Biochemist: The target is a PIN domain-containing protein from Rhizobiaceae: MQANFILLDTSVLSEARRSVPHEDVLAFLFQIPPGAVAVAPPVIFELERGAINAGILDQERGRRFSDWVDDLLKTDVHTPAVDAGVKKLLARMSMVPELAGFWRSPDNSSKMRFGCDPEIAAVAIVHGIPIASCDVGDFLRIHRHFPLPGLYSPLDGIWHVEPSHGWHIPELGEPGPDDWRQMIVPIS

The starting design is a 63-residue minibinder: MDLEDDLSPEERKAYRELFRRLLPKIAEEKRRKTGDPNAELTDEEIASFKPQFNFYYKLFILR

Folding the sequences together gives this model.
Amino acid sequence: MQANFILLDTSVLSEARRSVPHEDVLAFLFQIPPGAVAVAPPVIFELERGAINAGILDQERGRRFSDWVDDLLKTDVHTPAVDAGVKKLLARMSMVPELAGFWRSPDNSSKMRFGCDPEIAAVAIVHGIPIASCDVGDFLRIHRHFPLPGLYSPLDGIWHVEPSHGWHIPELGEPGPDDWRQMIVPIS
Amino acid sequence: MDLEDDLSPEERKAYRELFRRLLPKIAEEKRRKTGDPNAELTDEEIASFKPQFNFYYKLFILR
């Protein structure tokens, strides 16, 4: 029996980490049993890069962020594999002209982009796990060429792409799986 | 085991304030999902939410 998962992208996790997070994002996240959460490896890549970058100007802030990434990984959140199927799909995405901007930085002086949204989407598609994101625009662009298994925005409070029939987010009104109650995060 | 027992008085106040602010938003979602504009969270639903809230509060807020 395969549990229903939801794949959180970097924007959801980053928003929840802010000093004053958007309360709609917290309300969405805090009601999901942790055992239903999936975090794709490209999100871990983005989070760790964020921690390293923060440490350039503020070493202690970078250390706290990196420790937090470690704490997340100590929980047993589901990390779907970037397997051969994911890489083959990612290769196909990279050849679609309308998606080329994910692999080329439009402005090296203001913001570096490493195109992780296509890989997050490829993980979601191959593993059949709907995505939750605060920034749905790039995923909708991908969806037009490679249909996503679902796309939810906690900021908008709607599914921009409805999940398949029979899938449901188990934590909206349901108790979580028993195993998530053992996912203890150390306070220190 | 209740997270509140491990918190300082100031931390406990912030914890309760956030919990209080999130419950109405969860109730609004229930109303949208069920189509019942008068739906409220039951005491059982609130109790079932608290363990998830505690897990995420530790991970996102206390760090």
């Amino acid at each position: 029996m395969q549990a229903n998962f939801i794949l959180l992208d970097t924007s959801v996790l980053s928003e929840a980490r802010r000093s004053v997070p958007h309360e709609d994002v917290l309300a969405f996240l805090f009601q999901i049993p942790p055992g239903a959460v999936a975090v794709a490896p490209p999100v871990i890549f983005e989070l760790e890069r964020g921690a390293i970058n923060a440490g350039i100007l503020d070493q202690e802030r970078g250390r706290r962020f990196s420790d937090w990434v470690d704490d997340l990984l100590k929980t047993d959140v589901h990390t779907p594999a970037v397997d051969a199927g994911v890489k083959k799909l990612l290769a196909r995405m990279s050849m679609v002209p309308e998606l080329a901007g994910f692999w080329r930085s439009p402005d090296n002086s203001s913001k570096m982009r490493f195109g992780c949204d296509p890989e997050i989407a490829a993980v979601a598609i191959v593993h059949g796990i709907p995505i939750a994101s605060c920034d749905v625009g790039d995923f909708l662009r991908i969806h037009r060429h490679f249909p996503l298994p679902g796309l939810y925005s906690p900021l908008d409070g709607i599914w921009h792409v409805e999940p398949s029939h029979g899938w449901h987010i188990p934590e909206l009104g349901e108790p979580g799986p028993d195993d998530w109650r053992q996912m203890i995060v150390p306070i220190s | 085991m209740d997270l509140e027992d491990d918190l300082s008085p100031e931390e406990r106040k912030a914890y309760r304030e956030l919990f209080r602010r999130l419950l109405p938003k969860i109730a609004e979602e229930k109303r949208r999902k069920t189509g019942d504009p008068n739906a409220e969270l039951t005491d059982e639903e609130i109790a079932s939410f608290k363990p998830q809230f505690n897990f995420y509060y530790k991970l996102f807020i206390l760090r």

Where do they meet?

Structural biologist: Binder helix 1 lies along target E23 to Q31. Helix 2 covers a largely hydrophobic surface including target L29, F30, P34 and W68. All structures and binding effects here are computed predictions, not measurements.

Biochemist: What are F60Y and R63Q together likely to do to binding?

Structural biologist: Likely diminish it greatly. Binder F60, in helix 2, packs against target L13, A16, R17, L29 and W68, while R63, in the tail, forms a salt bridge with target D71. Tyrosine only grazes D71, glutamine holds nothing steadily, and the binder shifts. A hydroxyl may suit that greasy pocket poorly, but the lost charge could also matter.

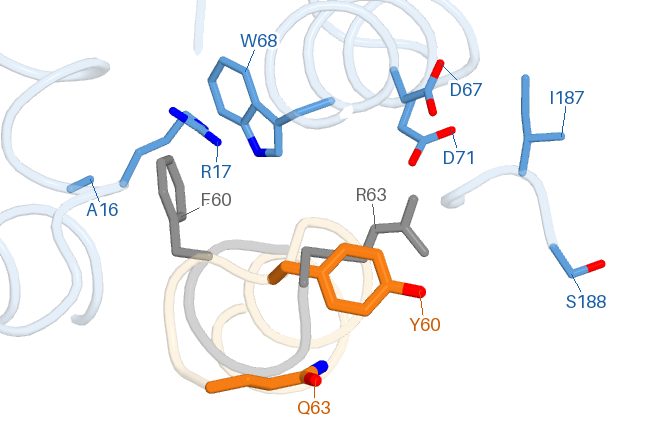
F60Y and R63Q near target R17, W68 and D71, with old side chains gray, new ones orange and target residues blue. Dashes in these pictures mark polar contacts in a single prediction; the text follows the consensus of the predictions, so the two can differ.

Biochemist: I need a binder at least as good as the starting design. Does K33R clear that bar?

Structural biologist: Yes, it is predicted to surpass it. The helix 1 lysine has no stable partner, whereas arginine forms a salt bridge with target E171, perhaps through its longer reach. Other binder residues pick up target I169 and L172. We carry K33R forward.

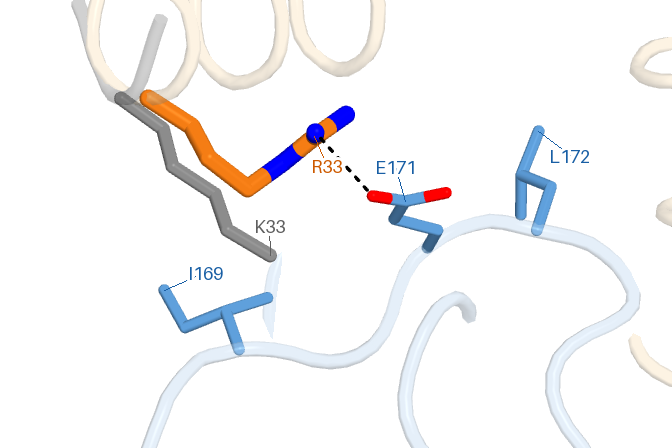
K33R with target I169, E171 and L172.

Biochemist: What do I26V and P51K do to affinity?

Structural biologist: They raise the predicted affinity. In helix 1, valine keeps isoleucine's contact with target Q31 but loses L172, which binder S48 now touches. In helix 2, position 51 only brushes target W180 either way. The contacts don't explain the gain, and neither substitution can be credited alone. Both stay, giving the best design so far.

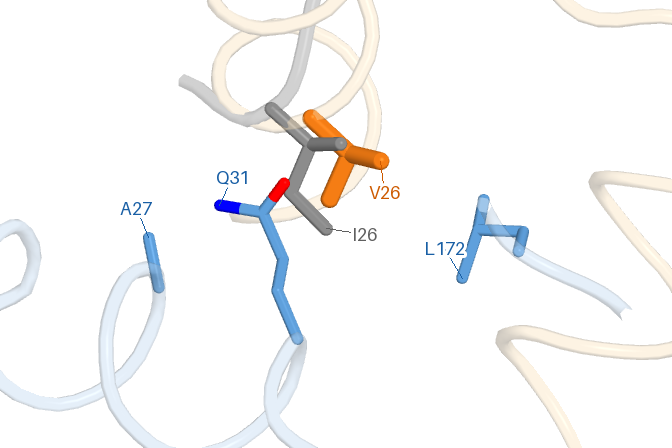
I26V with target A27, Q31 and L172.

Biochemist: Up, down or flat: binding after R32K and Q52N?

Structural biologist: Flat, as modelled, so neither is kept. Binder position 32, in helix 1, has no steady contact either way. In helix 2, Q52 hydrogen-bonds to the target backbone at F30 and Q31 and rests against P33 and W180. The shorter asparagine keeps the Q31 bond and packs against Q31 and I32, which may be enough.

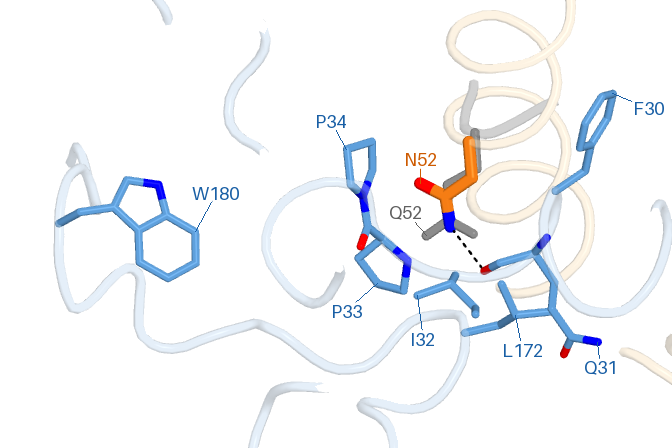
Q52N with target F30, Q31, I32, P33 and W180.

Biochemist: Do L22M and R33M weaken or strengthen binding?

Structural biologist: They weaken predicted binding sharply. Binder M22, in helix 1, retains leucine's contacts with target L26, A27 and F30 and adds E23. Uncharged M33 gives up the E171 salt bridge and settles against target F28, Y152 and I169. Binder K25 also loses its bridge to target D24. I suspect the lost charge pairs, though the substitutions aren't separated.

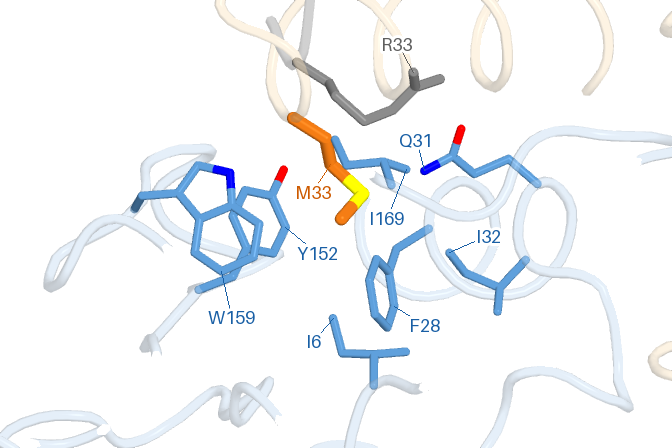
R33M near target F28, Y152, W159 and I169, with the old binder overlaid on the new pose.

Biochemist: Say we engineered K58R into the binder. Gain, loss or no real change?

Structural biologist: No real change is expected, so lysine stays. From helix 2, K58 hydrogen-bonds to the backbone of target V185 and lies against V185 and I187. Arginine makes no lasting contact, suggesting that this hold on the target's tail contributes little.

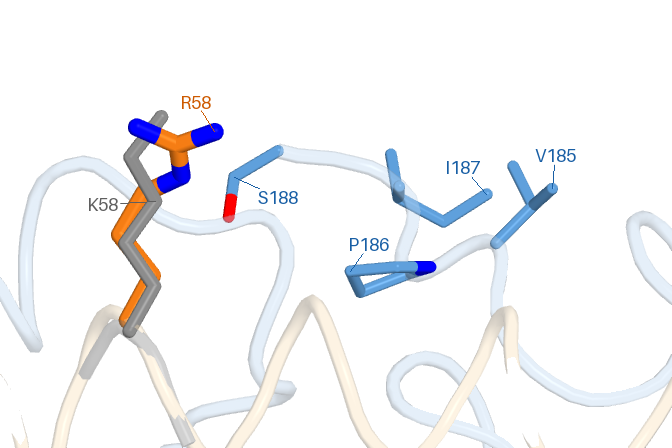
K58R with target V185, P186, I187 and S188.

Biochemist: What's Y56H likely to do?

Structural biologist: Likely diminish binding substantially. Binder Y56, in helix 2, nestles among target L29, F30, I32 and P34 and hydrogen-bonds to the I32 backbone. Histidine bonds to the backbone at L29 and I32, but loses the packing against I32 and P34, and the binder shifts. Hydrogen bonding apparently cannot replace tyrosine's fit.

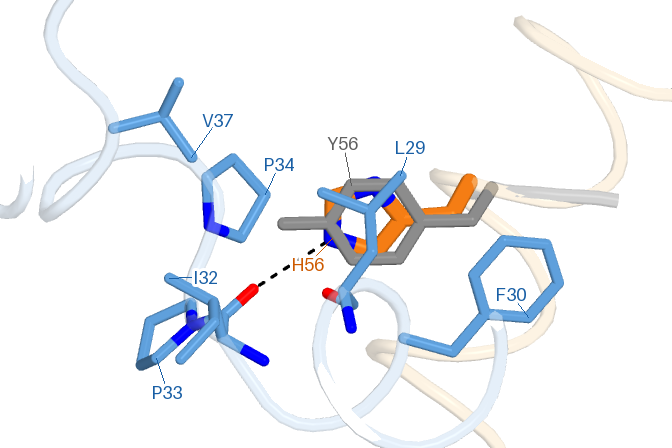
Y56H with target L29, F30, I32 and P34.

Biochemist: Does Y56L with R63N at least match the best design so far?

Structural biologist: No, it is predicted to fall far short. The binder's placement is too uncertain to describe new contacts. Leucine lacks tyrosine's ring and hydroxyl, and asparagine cannot replace arginine's salt bridge to target D71. Either loss could contribute.

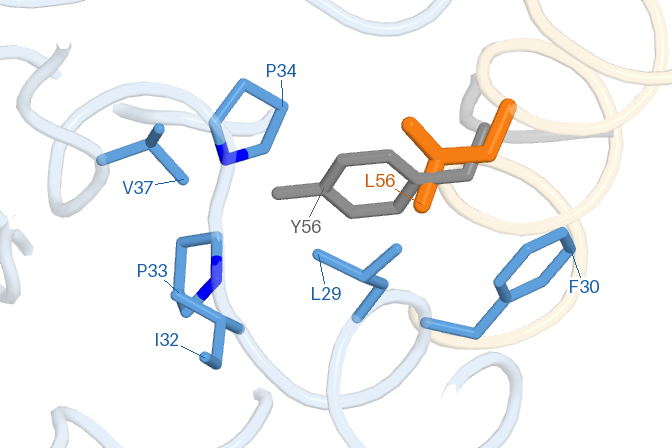
Y56L with target L29, F30, I32 and P34.

Biochemist: What does E44A do to affinity?

Structural biologist: It leaves predicted affinity about where it is, and isn't kept. Neither glutamate nor alanine at this helix 2 position engages the target steadily, so there is probably little to gain or lose.

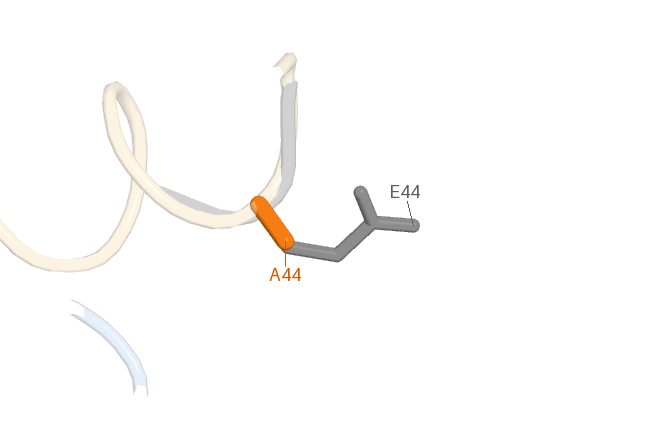
E44A, with no target residue near enough to draw.

Biochemist: Up, down or flat after R32K alone?

Structural biologist: Flat in the prediction, so arginine stays. The charge is preserved, and neither side chain has a regular target partner. This suggests that the earlier pairing with Q52N wasn't hiding opposing effects.

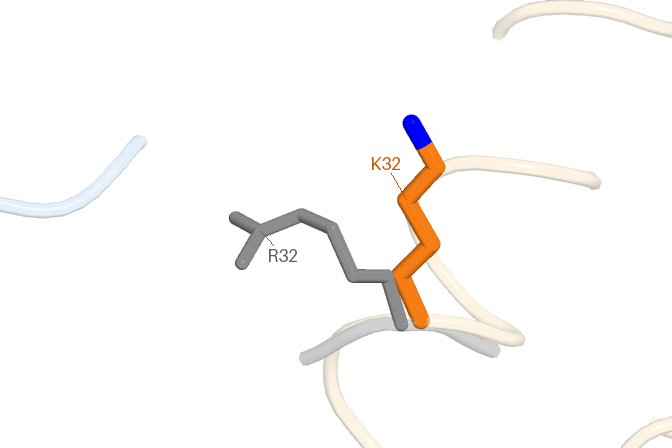
R32K, with no target residue within drawing range.

Biochemist: Does F49I weaken or strengthen binding?

Structural biologist: It weakens computed binding severely. Binder F49, in helix 2, spans target F30 and L172, while isoleucine reaches only L172. Binder E29 and S48 also lose target I169 and L172, respectively. The aromatic ring seems to tie these surfaces together in a way that a shorter, branched side chain cannot.

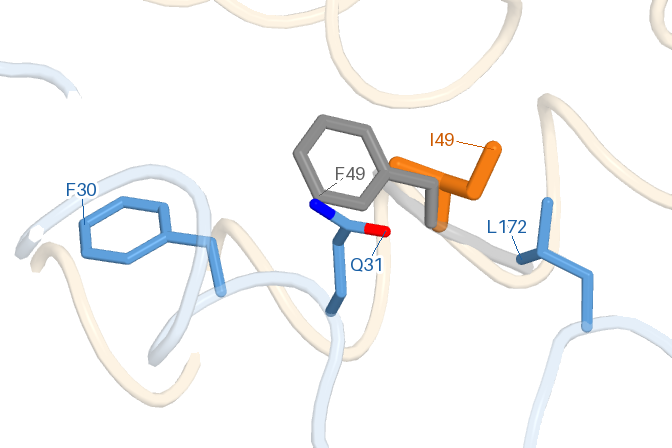
F49I with target F30, Q31 and L172.

Biochemist: Suppose we introduce Y56W and L59H. Gain, loss or no real change?

Structural biologist: A predicted loss. Tryptophan keeps the hydrogen bond to target I32, adds one to the L29 backbone, and trades packing on I32 for V37. Binder L59, in helix 2, packs against target D71 and L72, with its backbone bonded to W68. Histidine keeps these and adds bonding and packing with W68. Yet the binder shifts, and its Q52 loses the bond to target F30. The bulkier ring or the added polarity may disturb the fit.

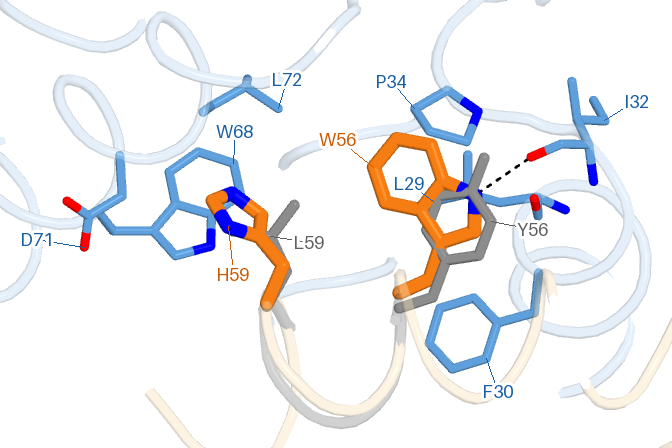
Y56W and L59H with target L29, F30, I32, W68, D71 and L72.

Biochemist: What are E45F and L59I likely to do?

Structural biologist: Likely diminish binding. Binder position 45, in helix 2, touches target L172 as either residue. I59 keeps the backbone bond to target W68 but swaps D71 and L72 for T75. Branching nearer the backbone may spoil leucine's fit, although E45F could share the responsibility.

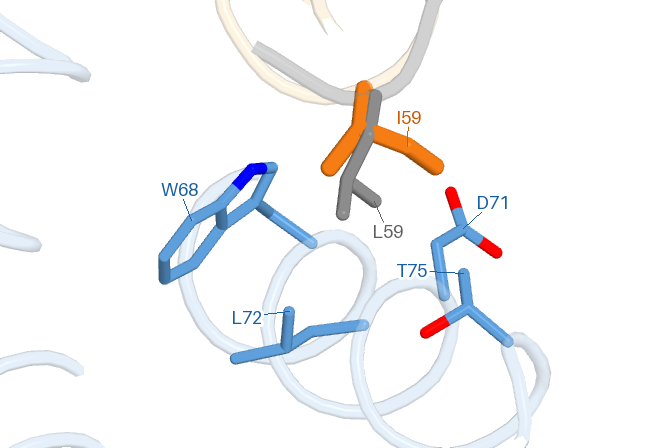
L59I with target W68, D71, L72 and T75.

Biochemist: Does R21H with F53M measure up to the best design so far?

Structural biologist: Yes, it is predicted to roughly match it, without replacing it. In binder helix 1, histidine exchanges arginine's salt bridge with target E23 for a hydrogen bond. In helix 2, methionine packs against target F30 as phenylalanine does. Each plausibly does enough of the old job.

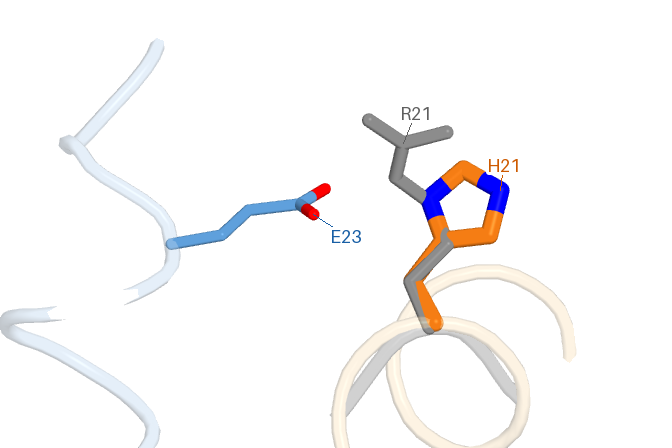
R21H with target E23.

Biochemist: What do E29Q and F60W do to affinity?

Structural biologist: They reduce predicted affinity greatly, and the binder docks differently. Its E29, in helix 1, rests against target Q31 and I169; glutamine instead hydrogen-bonds to Q31 and the D24 backbone. W60 abandons phenylalanine's pocket for target P186. Like tyrosine, it may be too large or polar for that pocket, though neither is tried alone.

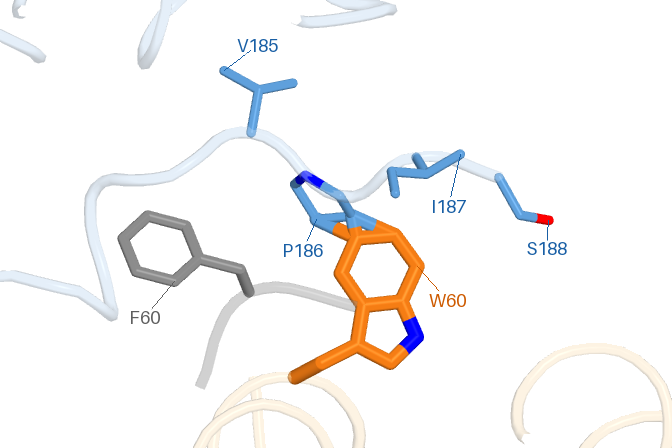
F60W near target V185, P186, I187 and S188, with the old binder overlaid on the new pose.

Biochemist: Up, down or flat after S48T?

Structural biologist: Flat, as computed, so serine stays. Both small side chains touch target L172 from helix 2, and the extra methyl seems to add little.

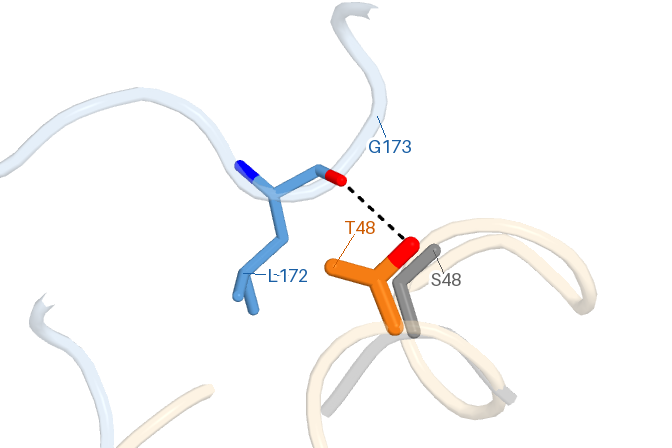
S48T with target L172 and G173.

Biochemist: Which design is best overall?

Structural biologist: The one carrying I26V, K33R and P51K. It is predicted to bind better than the starting design, with a confidently modelled interface: MDLEDDLSPEERKAYRELFRRLLPKVAEEKRRRTGDPNAELTDEEIASFKKQFNFYYKLFILR

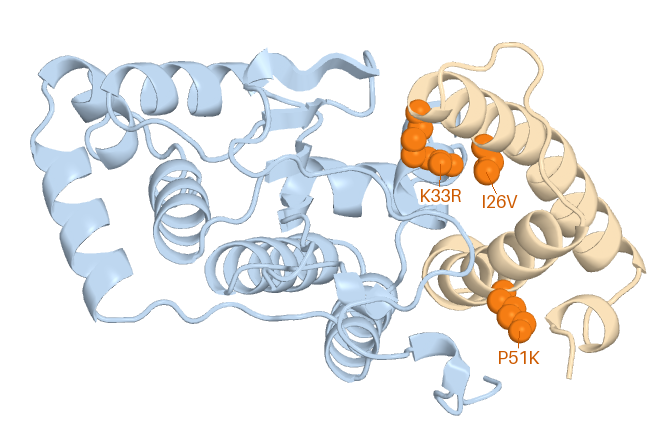
The final complex, with the target pale blue, the binder pale orange and side chains that differ from the start as orange spheres.

Biochemist: So what does this target want from a binder?

Structural biologist: The predictions favor a closely fitted hydrophobic core on helix 2. Binder F49 bridges target F30 and L172, and Y56 combines ring packing with a hydrogen bond to the target's I32 backbone. Binder F60 fills the pocket by target L13 and W68, and L59 meets target L72, though the evidence for these two comes from paired substitutions.

Around that core, they favor binder R33 against target E171 and, less certainly, binder R63 against target D71. Binder positions 32, 44, 48 and 58 tolerate the substitutions tried, as do 21, 52 and 53 within pairs.

They disfavor shrinking the aromatic side chains at 49 or 56. Designs that enlarge 56 or 60, or remove the charge at 33 or 63, also fare worse, even when new contacts appear.